Mutating a minibinder against the oxygen regulatory protein NreC

The target is the oxygen regulatory protein NreC from Burkholderiaceae.

Target sequence: MTRVMIADDHAVVRDGLKHILEGAGKFDVVGEAADGAAIPLIVNDCAPNVLLLDLSMPGRSGLELIRLLRESHPALRILVLTMHSEEQYIVRAFQAGAAGYLTKESAADELVTAINHVAVGGTYVSQSIAGKLASSFLGNSDDVPHRRLSNRELEVYRRLVRGELLTTIADALCVSPKTVSTYKMRLMEKMQMPNEVQLVRYALRHHLFDDGDNL

Starting binder sequence: DDAISDFLTKLMVILHALAFNSKNEEDVLKKAIGLPEKVLEKNKNESIKEIAQVFLDLFKAASKSSDKKKALKKIMDKLSKLAKKFAKEREKRQ

The two are predicted to dock like this:
Amino acid sequence: MTRVMIADDHAVVRDGLKHILEGAGKFDVVGEAADGAAIPLIVNDCAPNVLLLDLSMPGRSGLELIRLLRESHPALRILVLTMHSEEQYIVRAFQAGAAGYLTKESAADELVTAINHVAVGGTYVSQSIAGKLASSFLGNSDDVPHRRLSNRELEVYRRLVRGELLTTIADALCVSPKTVSTYKMRLMEKMQMPNEVQLVRYALRHHLFDDGDNL
Amino acid sequence: DDAISDFLTKLMVILHALAFNSKNEEDVLKKAIGLPEKVLEKNKNESIKEIAQVFLDLFKAASKSSDKKKALKKIMDKLSKLAKKFAKEREKRQ
């Protein structure tokens, strides 16, 4: 039985994923988390083989969490399951140590196959994601300014685009509002964008944080 | 730098996807050759083009090998090792 933990802040998503896994058999859902801060403790308690991780959960940054868990639990296979399909998120997830990357749209068709593949040490990515990465070779991704952002700066950027106030971001990241303001200043400098309106416009135009499918 | 790390990671992930979804190693190698060829044609970064040329030569040699499965596995292992090395170096800069 492959021991699976599900980390997503939406109960409907977790229930849907459990339904898919129950229907396939040979999986044991040993834990769930709705908050990124709780994940390391639950991983210790449940000892999963595979973690299904949403990158946009409240609490800790999903990318930083992958790195943390890779260091503390090197046998744990992390399968990212998220609405994010932007190239830099995919690349950074694998750089942090993810074993696979799957969009939530693909889960009904690909989840069981993906878990089975990563559980035996494989690397999994859906054909749609592989196609997106291959297309970037044609687009010359060297000129993409958001590549230069740190994972912290990228997380602050994502939260700014979602309309979160600096104090809300500070609480979520467990830092001071001054520290968030410093991250905002650094990301604006690296992006070469003088104001928040330009940051938001760029993110929407390039679908950087496509958490919503309508904007 | 970050561009090299991103390139190696993307190539690694795409190659794994090709290996998983393709009929056989010959089909994997045929498709894999196209990736560095496009990079050499269109990319402006000389360091990335040098790396692309190395992998292009490796894929072409593997496509002519008597044991394509073994040759492809060696390339995938080398690529995974390089991608991990450069990913660690990127982590240290952040």

All structures and binding effects described here were computed, and none were measured.

The first variant changed the binder's asparagine 45 to serine, and computed binding stayed level. This loop residue had only grazed the target's Asp142, so little was lost when serine made no lasting contact. The starting design remained the template.

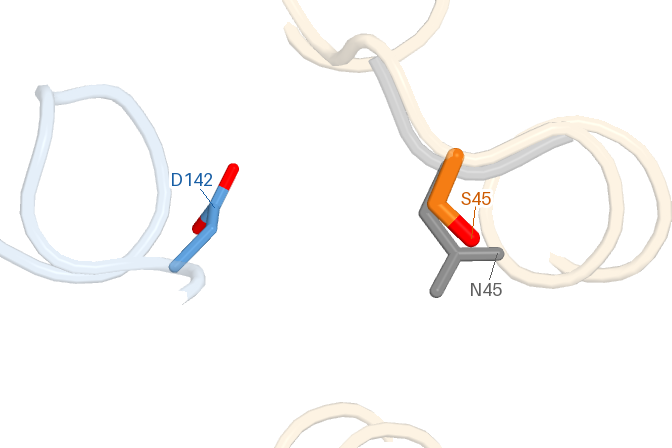
Asparagine 45 to serine near Asp142, with the old side chain gray, the new one orange and target residues blue. Dashes in these pictures mark polar contacts in a single prediction; the text follows the consensus of the predictions, so the two can differ.

Pairing asparagine 43 to arginine with asparagine 45 to serine improved the modelled interface, and this variant became the template. Asn43 had brushed the target's Asn140 and Asp142, but neither new residue held a steady contact. Since Ser45 alone had made no difference, Arg43 probably mattered, although the contacts do not show how.

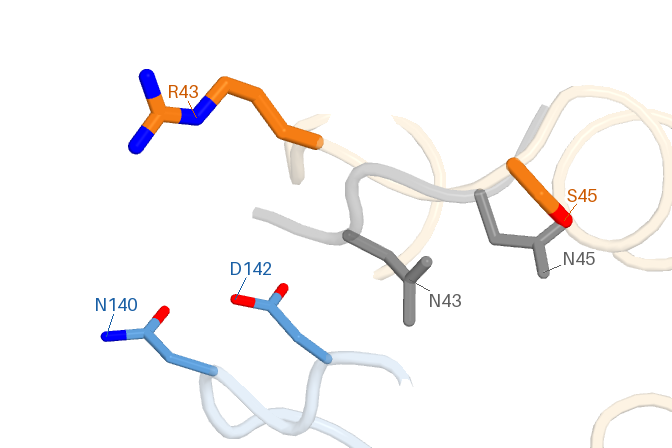
Asparagine 43 to arginine and asparagine 45 to serine, with target Asn140 and Asp142.

With glutamate 91 to leucine, in the fourth helix, computed binding went up, and the mutation was carried forward. The glutamate had formed a salt bridge with the target's Arg67 but also lay near its Glu71. Leucine still packed against Arg67, so removing the repulsion may have been worth more than the salt bridge.

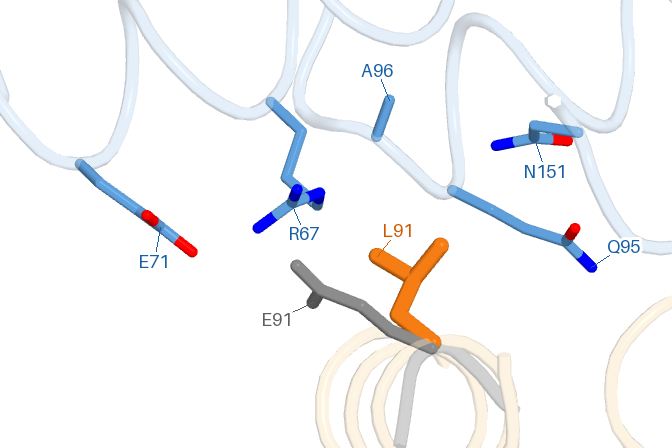
Glutamate 91 to leucine, with target Arg67 and Glu71.

Phenylalanine 20 to proline, together with arginine 90 to tyrosine, weakened the modelled interaction and was not kept. In the first helix, Phe20 had rested against the target's Thr113, His117 and Tyr124. Proline lost that packing and also tends to distort helices, making it the likelier cause. Tyr90 retained a hydrogen bond to the target's Arg147 backbone and gained one to Arg92, while the binder's Asp6 lost touch with target Val91 and Gln95.

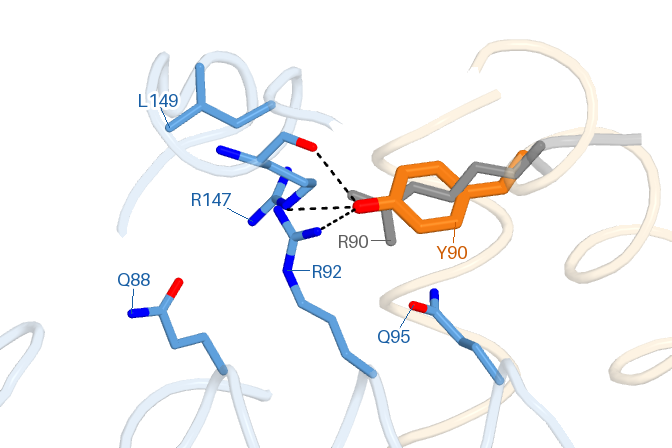
Arginine 90 to tyrosine, with target Arg92, Gln95 and Arg147.

The next variant combined lysine 42 to serine with alanine 87 to leucine. Computed binding fell sharply, and both were dropped. Loop position 42 was peripheral with either residue, and Leu87 packed on the target's Gln95 as alanine had. However, the binder's Leu91 lost target Arg67, and its Gln94 lost a hydrogen bond to the target's Asn151 backbone. The bulkier Leu87 may have displaced the end of the fourth helix, though it was not tested alone.

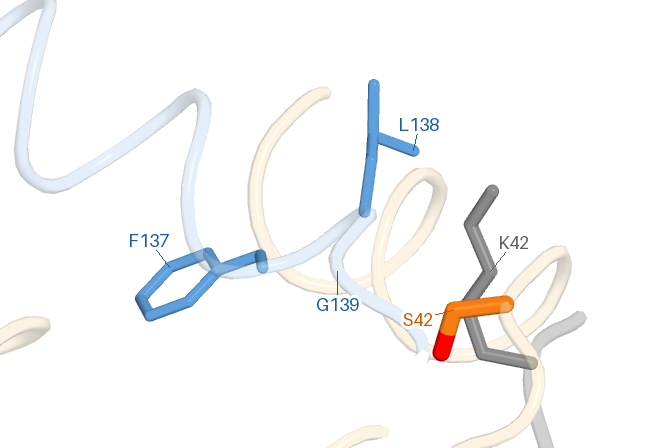
Lysine 42 to serine, with target Phe137 and Leu138.

Leucine 11 to methionine plus arginine 90 to leucine left the modelled interface about as good as before, and the template stood. Met11 only skimmed the target's Phe137, where leucine had packed. Leu90 gave up hydrogen bonds to target Gln95 and the Arg147 backbone, but also removed a positive charge near Arg92, which may have offset the loss.

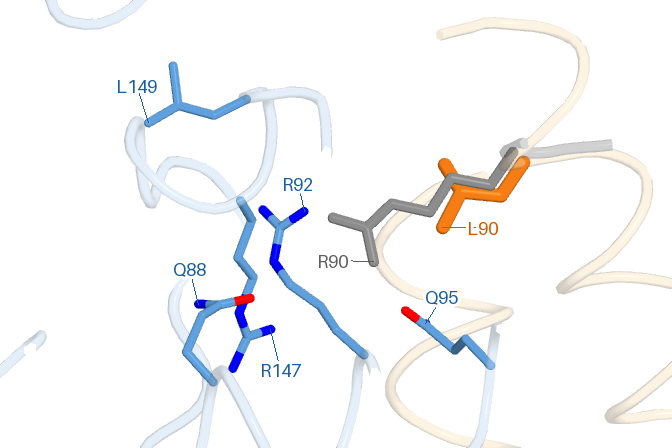
Arginine 90 to leucine, with target Arg92, Gln95 and Arg147.

Changing alanine 3 to serine had no clear effect on computed binding and was not adopted. Both small residues, at the start of the first helix, sat just within reach of the target's Arg147, and the hydroxyl found no partner there.

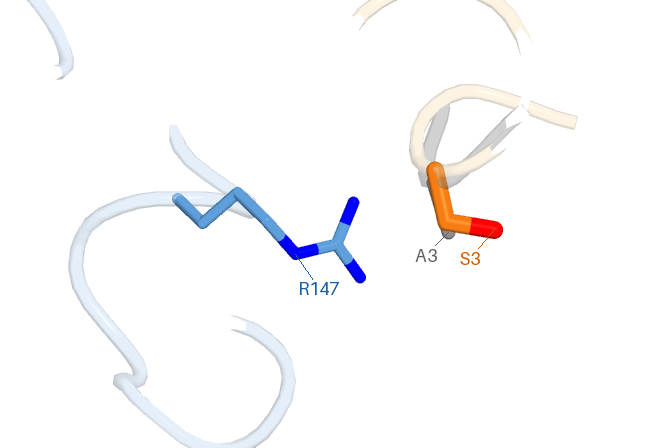
Alanine 3 to serine, with target Arg147.

When aspartate 6 to glycine was combined with phenylalanine 20 to leucine, the modelled interface deteriorated, so the template was retained. Asp6 had made a salt bridge with the target's Arg147 and hydrogen bonds with Gln88 and Gln95, all lost with glycine. Leu20 still reached the target's His117 and Tyr124 but fell short of Thr113. Either loss could have been responsible.

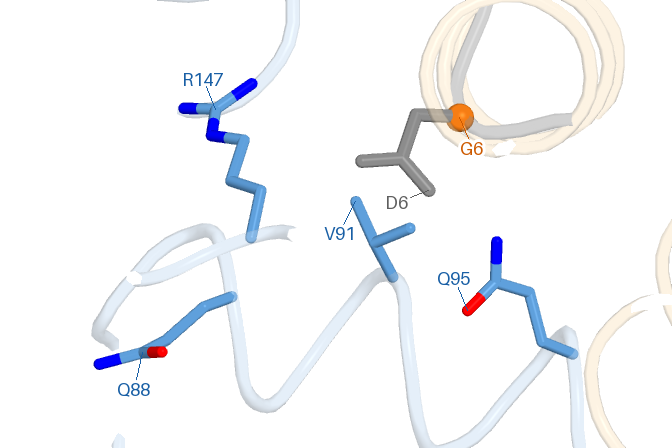
Aspartate 6 to glycine, with target Gln88, Val91, Gln95 and Arg147.

Valine 13 to lysine made the modelled interaction far weaker, with no reliable placement of the binder, and was discarded. From the middle of the first helix, valine had nestled against the target's Phe94, Val125 and Leu133. Such a hydrophobic patch presumably could not accommodate a long, charged side chain.

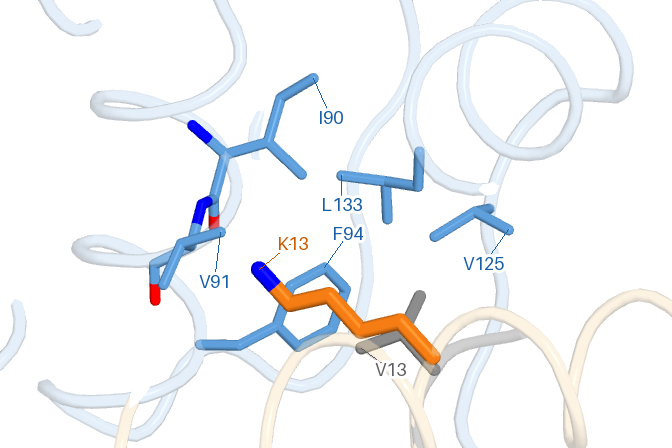
Valine 13 to lysine, overlaid on the template's pose, with target Phe94, Val125 and Leu133.

Isoleucine 14 to histidine came with alanine 87 to isoleucine, and computed binding went down steeply. Neither was kept. Ile14 had packed against the target's Leu133, Ala134 and Phe137, whereas the more polar histidine merely brushed Ala130 and Ala134. Ile87 still met target Gln95, but as with Leu87, the binder's Gln94 lost its bond to the target's Asn151 backbone. Both mutations may have contributed.

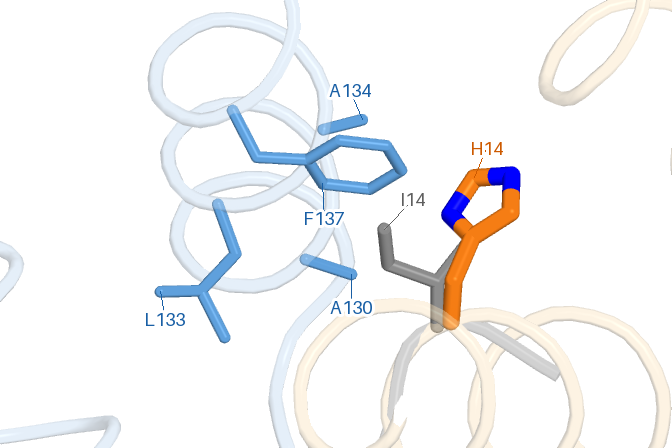
Isoleucine 14 to histidine, with target Ala130, Leu133, Ala134 and Phe137.

With isoleucine 14 to leucine and alanine 17 to tyrosine, the modelled interaction got stronger, and the pair entered the template. Leu14 preserved the isoleucine's contacts and added the target's Ala130. One helical turn along, alanine had hardly reached target Val125 and Ala130, while the tyrosine ring packed against both and against Gln127. Fuller coverage of this largely nonpolar surface probably explains the gain, though the two contributions cannot be separated.

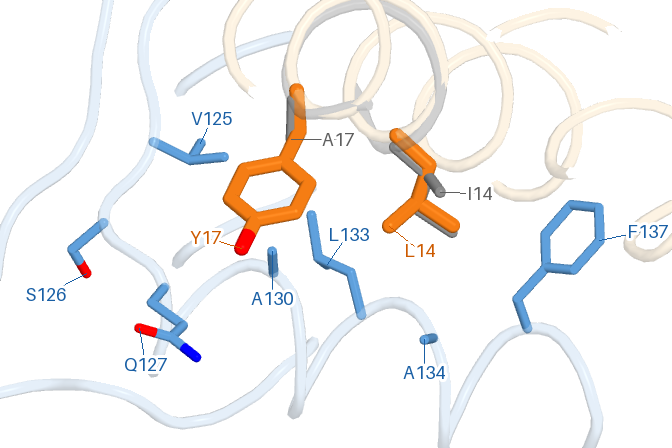
Isoleucine 14 to leucine and alanine 17 to tyrosine, with target Val125, Gln127, Ala130, Leu133, Ala134 and Phe137.

Computed binding held steady after phenylalanine 7 to glutamine, and the template was unchanged. Glutamine still lay against the target's Phe137 and added a hydrogen bond to its backbone, perhaps compensating for the missing ring.

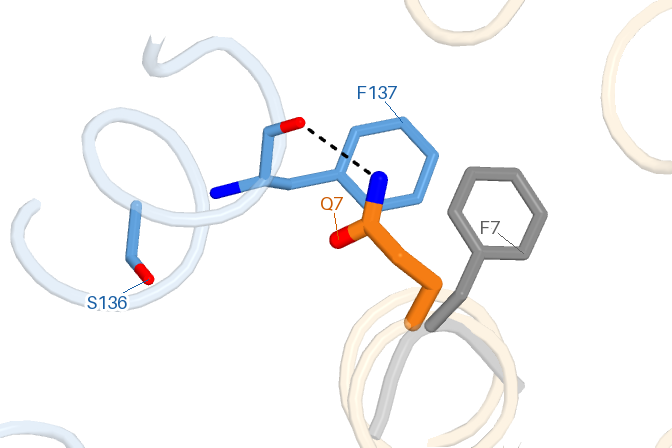
Phenylalanine 7 to glutamine, with target Ser136 and Phe137.

Aspartate 2 to histidine with arginine 90 to phenylalanine neither improved nor worsened the modelled interface, and was set aside. His2 leaned on the target's Arg147 as aspartate had. Phe90 shed the arginine's hydrogen bonds and its repulsion with target Arg92, much as leucine had, again suggesting that those bonds were dispensable.

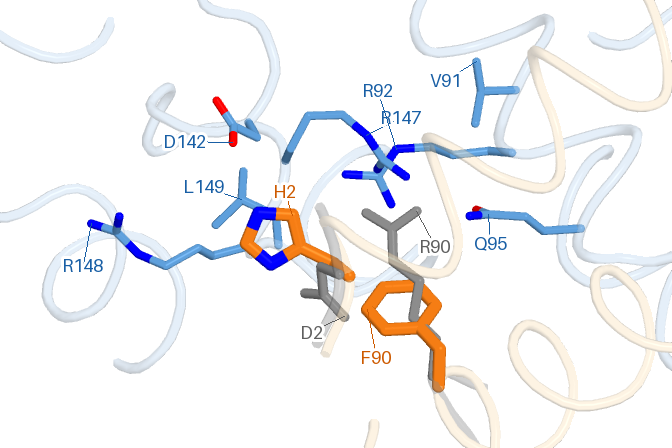
Arginine 90 to phenylalanine and aspartate 2 to histidine, with target Arg92, Gln95, Arg147 and Leu149.

Lengthening aspartate 6 to glutamate left computed binding essentially unchanged, so aspartate stayed. Glutamate kept the salt bridge to the target's Arg147 and the hydrogen bond to Gln88. It lost the bond to Gln95, but that target residue gained bonds from the binder's Thr9 and Ser5 backbone.

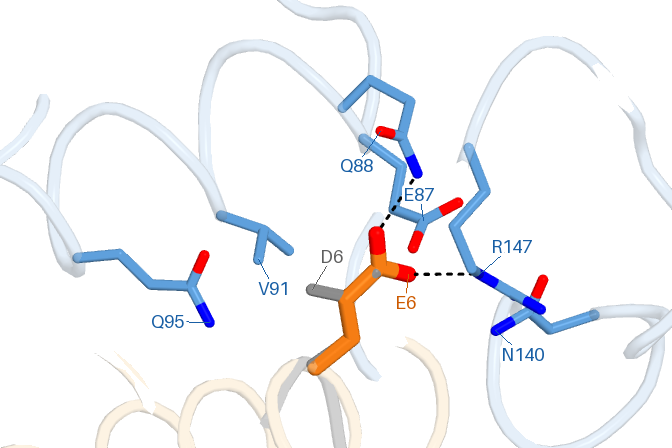
Aspartate 6 to glutamate, with target Gln88, Gln95 and Arg147.

For leucine 11 to phenylalanine, the modelled interaction was about equally strong, and the template stayed. Both side chains packed on the target's Phe137. The binder's loop gained contacts around target Leu138 and Asn140, while its Asp6 and Arg90 lost hydrogen bonds to target Gln88, possibly an even trade.

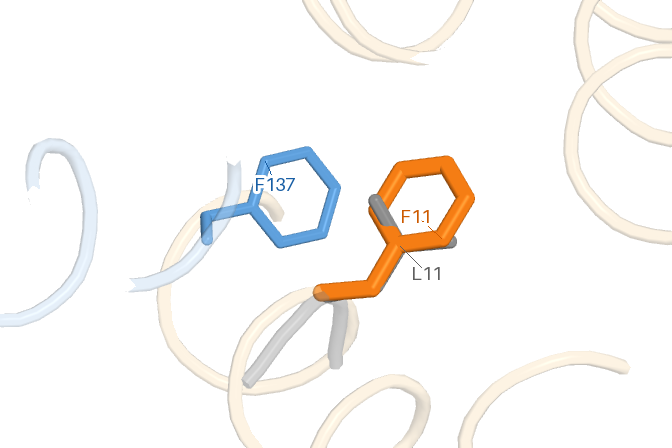
Leucine 11 to phenylalanine, with target Phe137.

Aspartate 2 to alanine with tyrosine 17 to phenylalanine made little difference to computed binding and was not taken up. Ala2 still touched the target's Arg147, and Phe17 covered Val125, Gln127 and Ala130 just as tyrosine had. The ring therefore seemed to matter more than its hydroxyl.

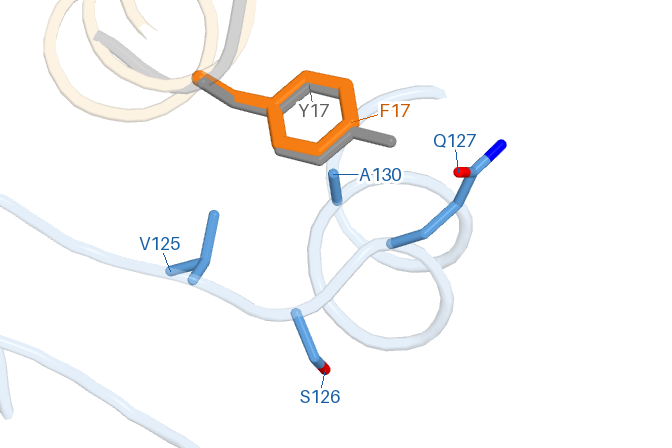
Tyrosine 17 to phenylalanine, with target Val125, Gln127 and Ala130.

The best design was thus the template carrying Leu14, Tyr17, Arg43, Ser45 and Leu91. Its modelled interface was confidently predicted and far better than the starting one.

Final binder sequence: DDAISDFLTKLMVLLHYLAFNSKNEEDVLKKAIGLPEKVLEKRKSESIKEIAQVFLDLFKAASKSSDKKKALKKIMDKLSKLAKKFAKERLKRQ

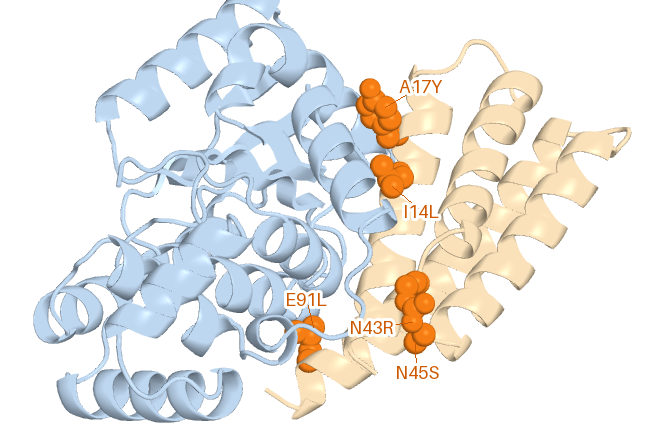
The final complex, with the target pale blue, the binder pale orange and the mutated side chains as orange spheres.

The predictions favor a binder whose first helix lays nonpolar side chains along NreC: valine at 13 against target Phe94, Val125 and Leu133, leucine at 14 against Ala130, Leu133, Ala134 and Phe137, and an aromatic ring at 17 over Val125, Gln127 and Ala130. They also support keeping Phe20 against the target's Thr113, His117 and Tyr124, and an acidic residue at 6 facing its Arg147. Further out, they prefer leucine to glutamate at binder position 91 and, for unclear reasons, Arg43 alongside Ser45. Binder positions 2, 3, 7, 11 and 90 appeared tolerant of the substitutions tried.

The clearest thing to avoid is a charge at binder position 13. Histidine at 14, glycine at 6, proline or leucine at 20, and bulky replacements for Ala87 also accompanied weaker predicted binding, although each was tested only alongside another mutation.